Mutations of a minibinder against a Bacillales flavodoxin-like domain-containing protein

A tryptophan in a loop was the most distinctive residue of the target site, a surface of helices, loops and a strand on a flavodoxin-like domain-containing protein from Bacillales. The binder was an 81-residue helical minibinder. All structures were computed, and every effect came from comparing predicted interfaces rather than from measurement.

Target sequence: MKTLIVYASRTGNTERLANILYEKSLEAGNETDYVEVGDVHVQKLSSYEACIVVTYTWGSGDLPREMIPLFKAFERADLWRLVTGVAGTGDQCYPHYCGAVDRFRDMLHAKTDLAVTLKVELAPQQSDVEKCSLFIDKLIARKRILLSAH

Starting binder sequence: DEERIQREVEILLEAVLRGSGMADLLSEEEKDEIRAALREIAEEMYAGADEQIDLQFDYDGIMERAMAVFERVRRRKEAEQ

Computed backbone of the complex, before any changes:
């Protein structure tokens, strides 16, 4: 499955989550491109079979500023055949825990074939590594259904 | 919402019909019966609004249930000969 992982990170926690997802995607046999959001070519989104957005949350549940162009690119598209997932990091001490994940979830659900979400508190732990493996498995399982529908 | 559920019903229907090779052998009434049962599966997939898409989704189990719906209709059609 040709897969794109796009991430933004401020403190390193989100990059660690994206790195784990990248490793699990490769272990699952996906041809995986791994890109920081500032380097993404949004015109090429339709060339992928799957896309994973990995984000942190800014302010009181807001998108990181650097994620806004990607978010708008998805909003303007109709990528129904693109299987998507969104993962992110947050801190439960703040209101709207992982609010950026929720915003991407709602938009990707309307514009793509959203298959899976994952919220991680702070730095990823060993139990989160297993959840990342399951996350990749869900994307693959959803893609199989879509291929069966033609 | 309703549009997403209907889209899912058609995805599941196409998947089971293509896998079986029986798309041309079923009447529209039989397909509508399958659609109605698949709708229950699709509603369960999206229960609790947009917040339910997580690691809990068992996509293989969804397909097994969809195939079971199809097989019930097929067996009944054969029995009514």
């Amino acid at each position: 499955m040709k897969t794109l992982i796009v991430y933004a990170s401020r403190t390193g926690n989100t990059e660690r989550l994206a790195n784990i997802l990248y490793e699990k995607s490769l272990e699952a046999g996906n041809e995986t491109d791994y890109v920081e959001v500032g380097d993404v070519h949004v015109q090429k989104l339709s060339s992928y079979e799957a896309c994973i957005v990995v984000t942190y949350t800014w302010g009181s549940g807001d998108l990181p500023r650097e994620m806004i162009p990607l978010f708008k690119a998805f909003e303007r598209a109709d990528l129904w055949r693109l299987v998507t997932g969104v993962a992110g990091t947050g801190d439960q001490c703040y209101p709207h825990y992982c609010g950026a994940v929720d915003r991407f979830r709602d938009m990707l659900h309307a514009k793509t074939d959203l298959a899976v979400t994952l919220k991680v508190e702070l730095a990823p732990q060993q139990s989160d590594v297993e959840k990342c493996s399951l996350f990749i498995d869900k994307l693959i399982a959803r893609k199989r259904i879509l291929l069966s529908a033609h | 919402d309703e549009e997403r559920i209907q889209r899912e019903v058609e995805i599941l229907l196409e998947a089971v019909l293509r896998g079986s090779g029986m798309a041309d052998l079923l009447s529209e009434e039989e397909k509508d019966e399958i659609r109605a049962a698949l709708r229950e599966i699709a509603e369960e997939m999206y229960a609790g609004a947009d917040e339910q898409i997580d690691l809990q989704f068992d996509y293989d189990g969804i397909m097994e249930r969809a195939m079971a719906v199809f097989e019930r209709v097929r067996r009944r059609k054969e029995a009514e000969q």

In the starting design, binder helix 1 met target Trp80, His109 and the C-terminal stretch from Arg142 to His150. Helix 2 also reached target His109, helix 3 met the strand around target Thr117, and the following loop and helix 4 lay against the target's C-terminal helix. Each trial was made on the best design so far, and its mutations were carried forward only if they improved on it.

In trial 1, p.Leu55Gln yielded a binder predicted to hold the target more loosely. Leu55, in the binder loop after helix 3, had rested against target Lys131, Leu134 and Phe135, whereas the variant could not be placed reliably. A polar amide was probably a poor match for this largely hydrophobic patch.

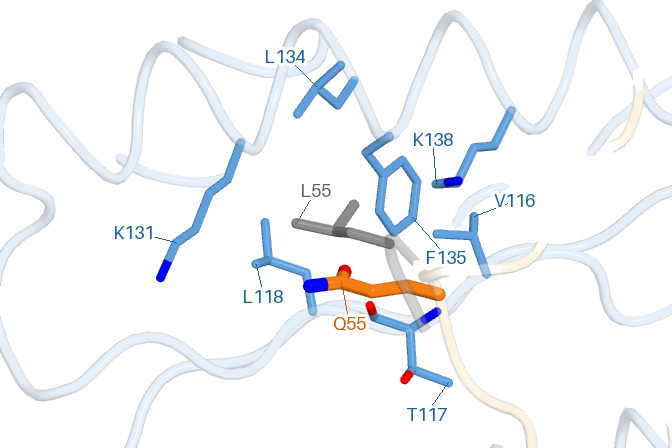
Close-up of p.Leu55Gln, with the old side chain in gray, the new one in orange and target residues, including Lys131, Leu134 and Phe135, in blue. The close-ups each come from a single predicted structure, whose polar contacts are dashed; the text counts only contacts that most of the models share.

With p.Asp54Tyr included in trial 2, the binder was expected to track the best design so far closely. Binder loop residue Asp54 had only grazed target Val116 and Thr117, while tyrosine lay against both and against target Arg105, Leu114 and Ala115. Binder Glu51 gained a salt bridge to target Lys119, but binder Ile53 lost a hydrogen bond to Thr117. Gains and losses may have cancelled, and Asp54 was retained.

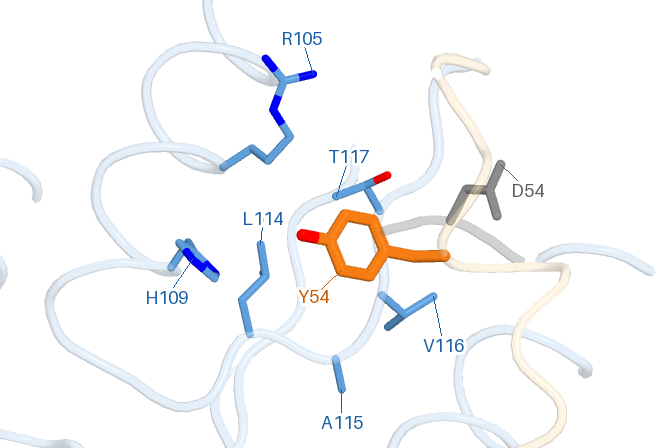
Close-up of p.Asp54Tyr with target Arg105, His109 and Leu114 to Thr117.

Per the model, p.Ile53Leu in trial 3 probably raised affinity. In binder helix 3, leucine kept the backbone hydrogen bonding to target Thr117 and the packing against target Leu114 and Ala115, but gave up target His109 and Val116. Binder Arg7 also left target Trp80. These contacts did not explain the gain, although leucine generally suits a helix better than β-branched isoleucine. Leu53 was carried forward.

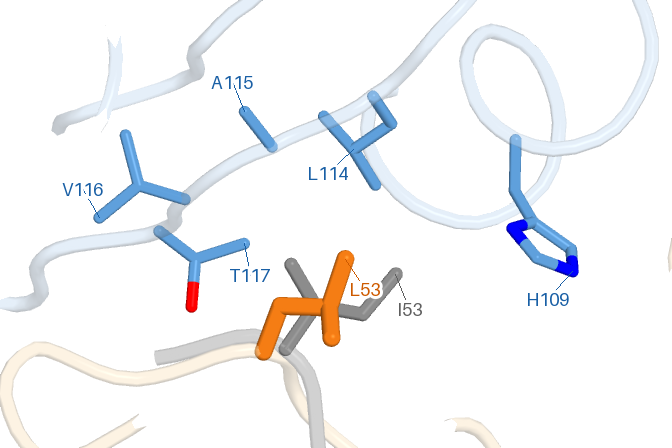
Close-up of p.Ile53Leu with target His109 and Leu114 to Thr117.

Applied in trial 4, p.Glu8Leu gave a far looser predicted binder. Glu8, in binder helix 1, had formed a salt bridge with target Arg142, and no dependable binding arrangement emerged for the variant. Leucine cannot pair with a positive charge, which suggested that the bridge helped to position this helix.

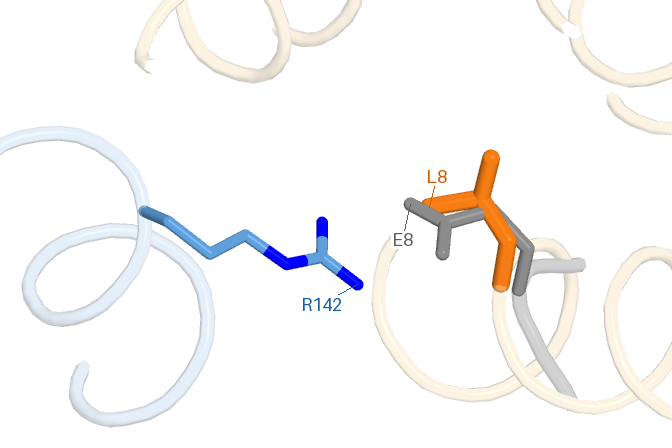
Close-up of p.Glu8Leu, laid onto the earlier design's pose, with target Arg142.

Carrying p.Ala15Ile and p.Gln52Asp in trial 5, the binder was predicted to fall far short of the best design so far. Ala15 in binder helix 1 had nestled against target Ser148 and Ala149, and Gln52 in helix 3 had skimmed target Arg105 and Thr117. The variant's placement was uncertain. Isoleucine may have crowded a space suited to a methyl group, but the two mutations were not separated.

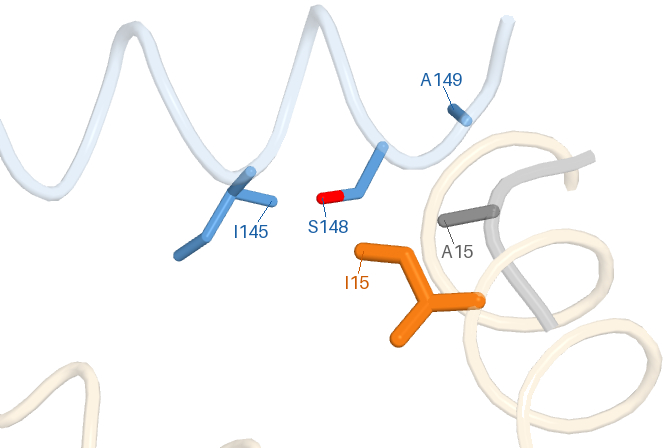
Close-up of p.Ala15Ile with target Ile145, Ser148 and Ala149.

According to the model, p.Tyr59Leu in trial 6 probably lowered affinity greatly. Tyr59, in binder helix 4, had hydrogen-bonded to the backbone of target Ala115 and set its ring among target Ala115, Lys138, Ala141, Arg142 and Ile145. The variant had no well-defined position on the target. Leucine lacks the hydroxyl and presumably filled less of this pocket.

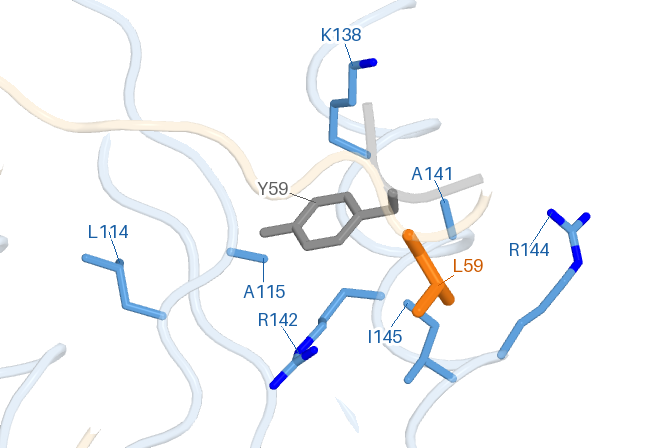
Close-up of p.Tyr59Leu, laid onto the earlier design's pose, with target Ala115, Lys138, Ala141, Arg142 and Ile145.

In trial 7, p.Glu8Gln and p.Ala15Val together yielded much weaker predicted binding. Both lay in binder helix 1, and the complex could not be modelled with confidence. Glutamine removed the charge that had paired with target Arg142, while valine added bulk where alanine had met target Ser148 and Ala149. Either or both could have been responsible.

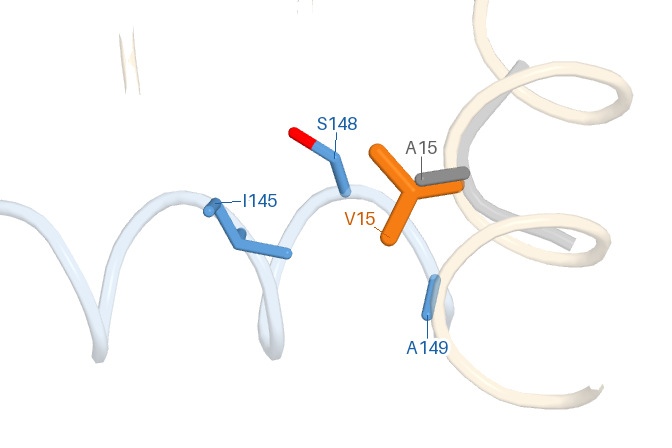
Close-up of p.Ala15Val, laid onto the earlier design's pose, with target Ile145, Ser148 and Ala149.

With p.Arg18Val in trial 8, the binder was expected to underperform the best design so far. Arg18, in binder helix 1, had leaned on target His150 and hydrogen-bonded to its backbone, whereas valine merely brushed target Ser148. A short, nonpolar side chain was probably ill suited to the polar backbone groups at the target's C terminus.

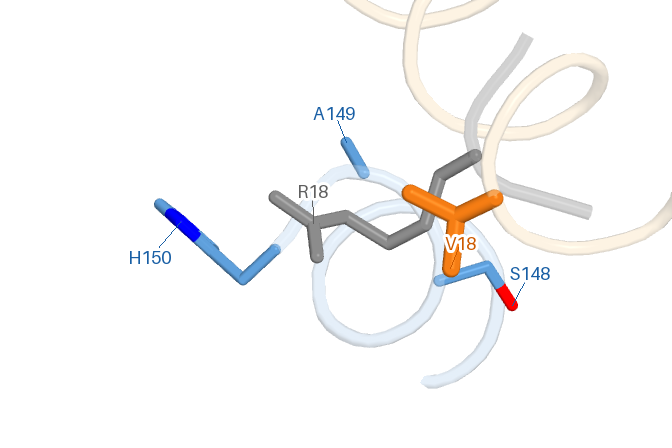
Close-up of p.Arg18Val with target Ser148, Ala149 and His150.

Per the model, p.Tyr46Lys with p.Gln52Asn in trial 9 probably caused a large drop in affinity. Tyr46 in binder helix 2 had lain against target His109, and binder Gln52 had made only marginal contact with target Arg105 and Thr117. No reliable complex was obtained. Loss of the aromatic ring was a plausible cause, although a contribution from Asn52 could not be excluded.

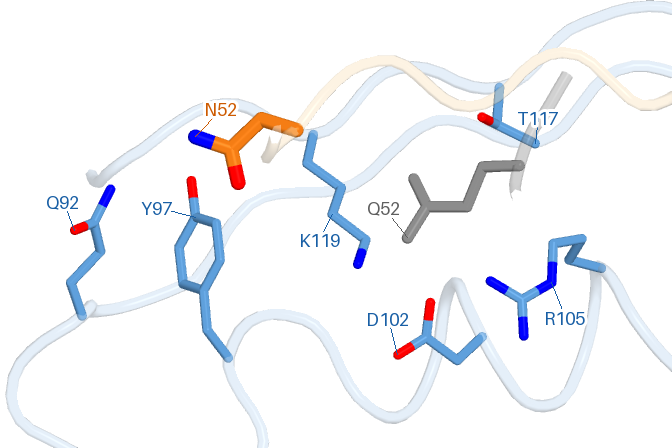
Close-up of p.Gln52Asn, laid onto the earlier design's pose, with target residues including Arg105, Thr117 and Lys119.

Applied alone in trial 10, p.Tyr46His produced a far looser binder in the prediction. The smaller, more polar ring scarcely reached target His109, against which tyrosine had packed. A close approach of like charges between binder Arg4 and target Arg142 also disappeared, without rescuing the design. Position 46 appeared to need the reach and aromatic surface of tyrosine.

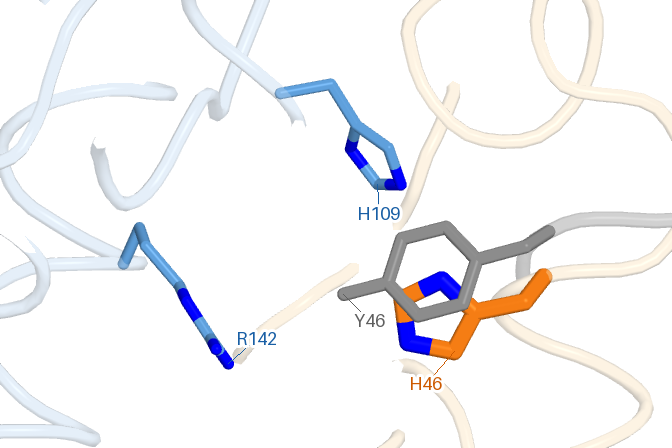
Close-up of p.Tyr46His with target His109 and Arg142.

With p.Leu55Asn in trial 11, the binder was predicted to trail the best design so far by a wide margin. Asparagine left the patch of target Lys131, Leu134 and Phe135 for target Lys138, and binder Leu53 lost its backbone-to-backbone hydrogen bond with target Thr117. As with glutamine, the result suggested that a hydrophobic side chain at position 55 anchored the loop.

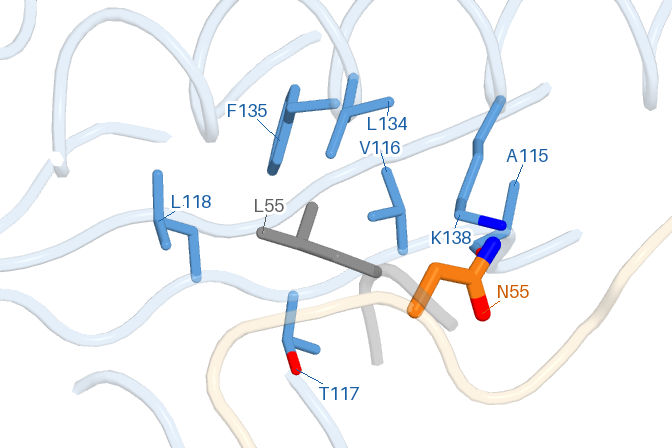
Close-up of p.Leu55Asn with target residues including Thr117, Leu134, Phe135 and Lys138.

In the model, p.Phe57Ile in trial 12 probably increased affinity. This binder loop residue hydrogen-bonded through its backbone to target Lys138 both before and after, so its contacts did not account for the gain. The smaller, β-branched side chain may have favored the loop's bound shape. Ile57 was carried forward alongside Leu53.

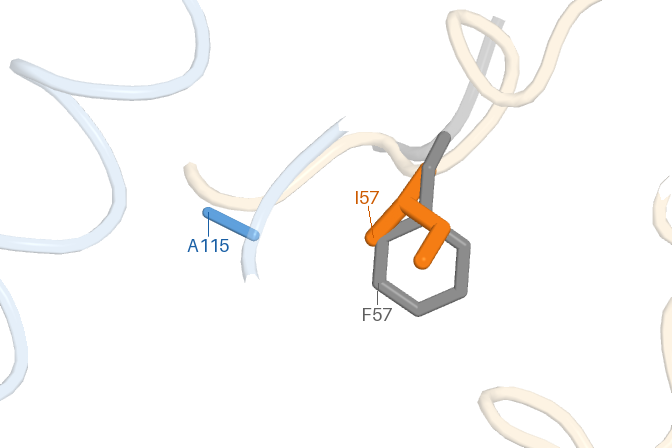
Close-up of p.Phe57Ile with target Ala115.

In trial 13, the reversion p.Leu53Ile yielded a binder predicted to be about equivalent to the best design so far. With Ile57 present, binder Leu53 had only grazed target Thr117. Isoleucine restored backbone hydrogen bonding there and packed against target His109, Leu114, Ala115 and Val116. The richer contacts brought no advantage, and the preference at position 53 seemed to depend on the neighboring loop. Leu53 was retained.

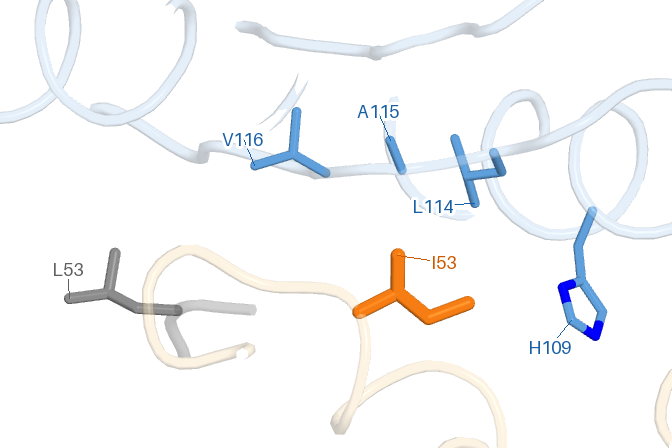
Close-up of p.Leu53Ile, with the old binder laid onto the new pose, showing target His109 and Leu114 to Val116.

Carrying p.Asp54Lys and p.Asp58Ser in trial 14, the design was expected to bind far less well than the best so far. In the binder loop, Asp54 had lightly touched target Val116 and Thr117, and Asp58 had skirted target Lys138. The variant could not be positioned with confidence. Making the loop more positive near that lysine may have been unfavorable, but neither mutation was tested alone.

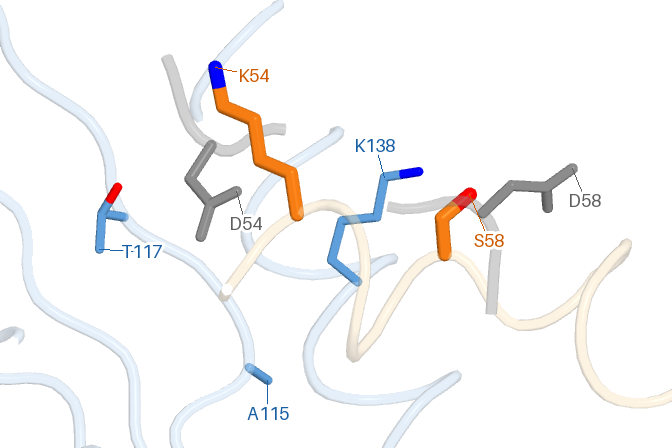
Close-up of p.Asp54Lys and p.Asp58Ser, laid onto the earlier design's pose, with target Ala115, Thr117 and Lys138.

Per the model, p.Ala15Asp in trial 15 probably reduced affinity sharply. The binder's alanine had fitted against target Ser148 and Ala149, and the variant's binding geometry was unresolved. Aspartate would bring both bulk and charge into this close contact. A need for a small side chain would also fit the isoleucine and valine variants, although each carried a second mutation.

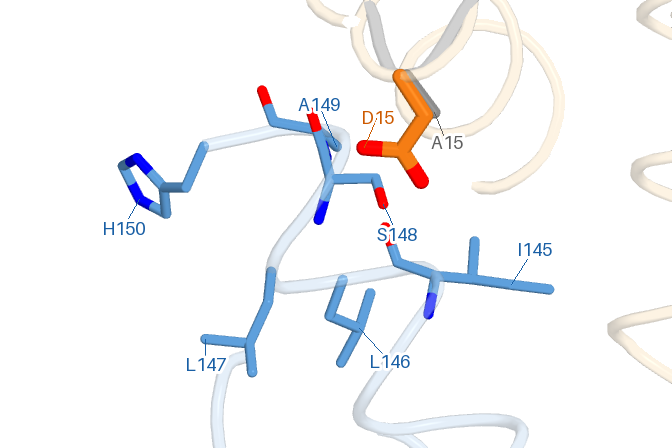
Close-up of p.Ala15Asp, laid onto the earlier design's pose, with target Ile145 to His150.

In trial 16, p.Arg4Gly and p.Ile57Trp together gave a much looser predicted binder. Arg4 in binder helix 1 had rested on target His109 and formed a salt bridge with target Asp113, despite lying near the like charge of target Arg142. The backbone of binder Ile57 had bonded to target Lys138. No trustworthy placement was found. Glycine could have cost contacts and helix stability, or tryptophan could have crowded the loop.

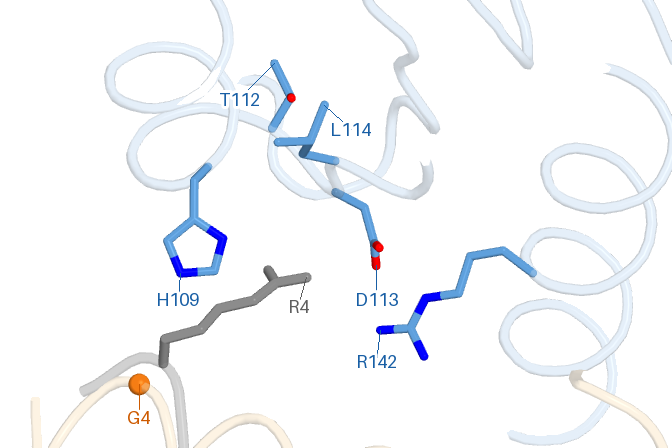
Close-up of p.Arg4Gly, laid onto the earlier design's pose, with target residues including His109, Asp113 and Arg142.

With p.Tyr59Phe in trial 17, the binder was predicted to lag far behind the best design so far. The ring still lay among target Ala115, Ala141, Arg142 and Ile145, but the hydrogen bond to the Ala115 backbone and the contact with target Lys138 were gone. Binder Asp50 also lost its packing against target Arg105. Since only a hydroxyl had been removed, its hydrogen bond was probably central to the interface.

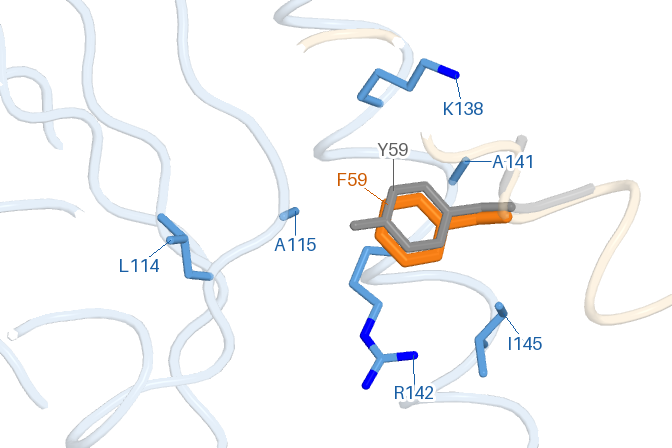
Close-up of p.Tyr59Phe with target Ala115, Lys138, Ala141, Arg142 and Ile145.

According to the model, p.Arg18Asn with p.Gly19Glu in trial 18 probably boosted affinity. In binder helix 1, Arg18 had contacted target Ala149 and His150, whereas Asn18 hydrogen-bonded to the backbone of target Ser148 and Ala149. Binder Gly19 had made no consistent contact, while Glu19 packed against and hydrogen-bonded to target Ser148. These polar contacts may have secured the end of the target helix, although neither mutation could be credited alone. Both were kept.

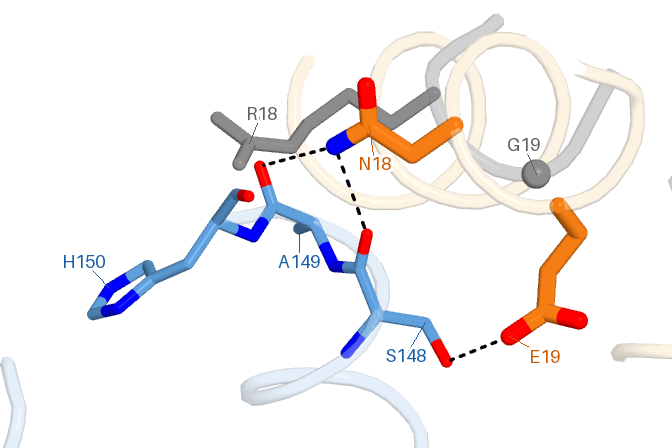
Close-up of p.Arg18Asn and p.Gly19Glu with target Ser148, Ala149 and His150.

The best design overall combined p.Arg18Asn, p.Gly19Glu, p.Ile53Leu and p.Phe57Ile. It was predicted to bind far better than the starting design, and its interface was modelled with confidence.

Final binder sequence: DEERIQREVEILLEAVLNESGMADLLSEEEKDEIRAALREIAEEMYAGADEQLDLQIDYDGIMERAMAVFERVRRRKEAEQ

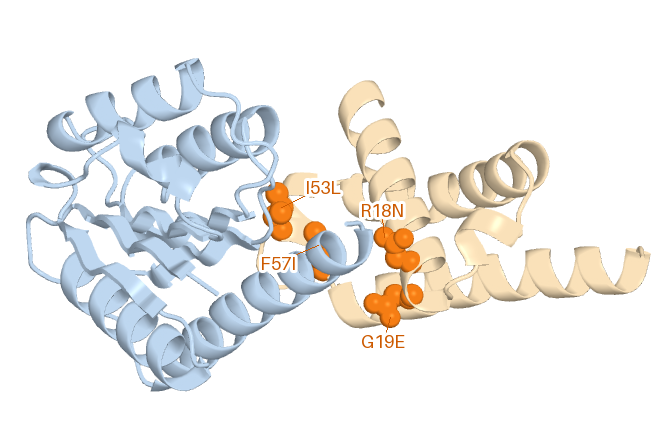
The whole final complex, with the target in pale blue, the binder in pale orange and the side chains that differ from the start as orange spheres.

Taken together, the predictions favored a binder with Tyr59 bonding through its hydroxyl to the backbone of target Ala115, hydrophobic Leu55 against target Leu134 and Phe135, and Tyr46 against target His109. In binder helix 1, they favored acidic Glu8 opposite target Arg142, small Ala15 against target Ser148 and Ala149, and the polar pair Asn18 and Glu19 at the same end of the target helix. Aliphatic residues suited binder positions 53 and 57, whose backbones bonded to target Thr117 and Lys138, respectively. Once Ile57 was present, leucine and isoleucine served about equally at position 53.

The predictions disfavored removing the binder's hydroxyl at position 59 or its charge at 8, and placing an amide at 55, histidine at 46, aspartate at 15 or valine at 18. Paired mutations argued more tentatively against bulk at 15, glycine at 4, tryptophan at 57 and loss of the loop aspartates at 54 and 58.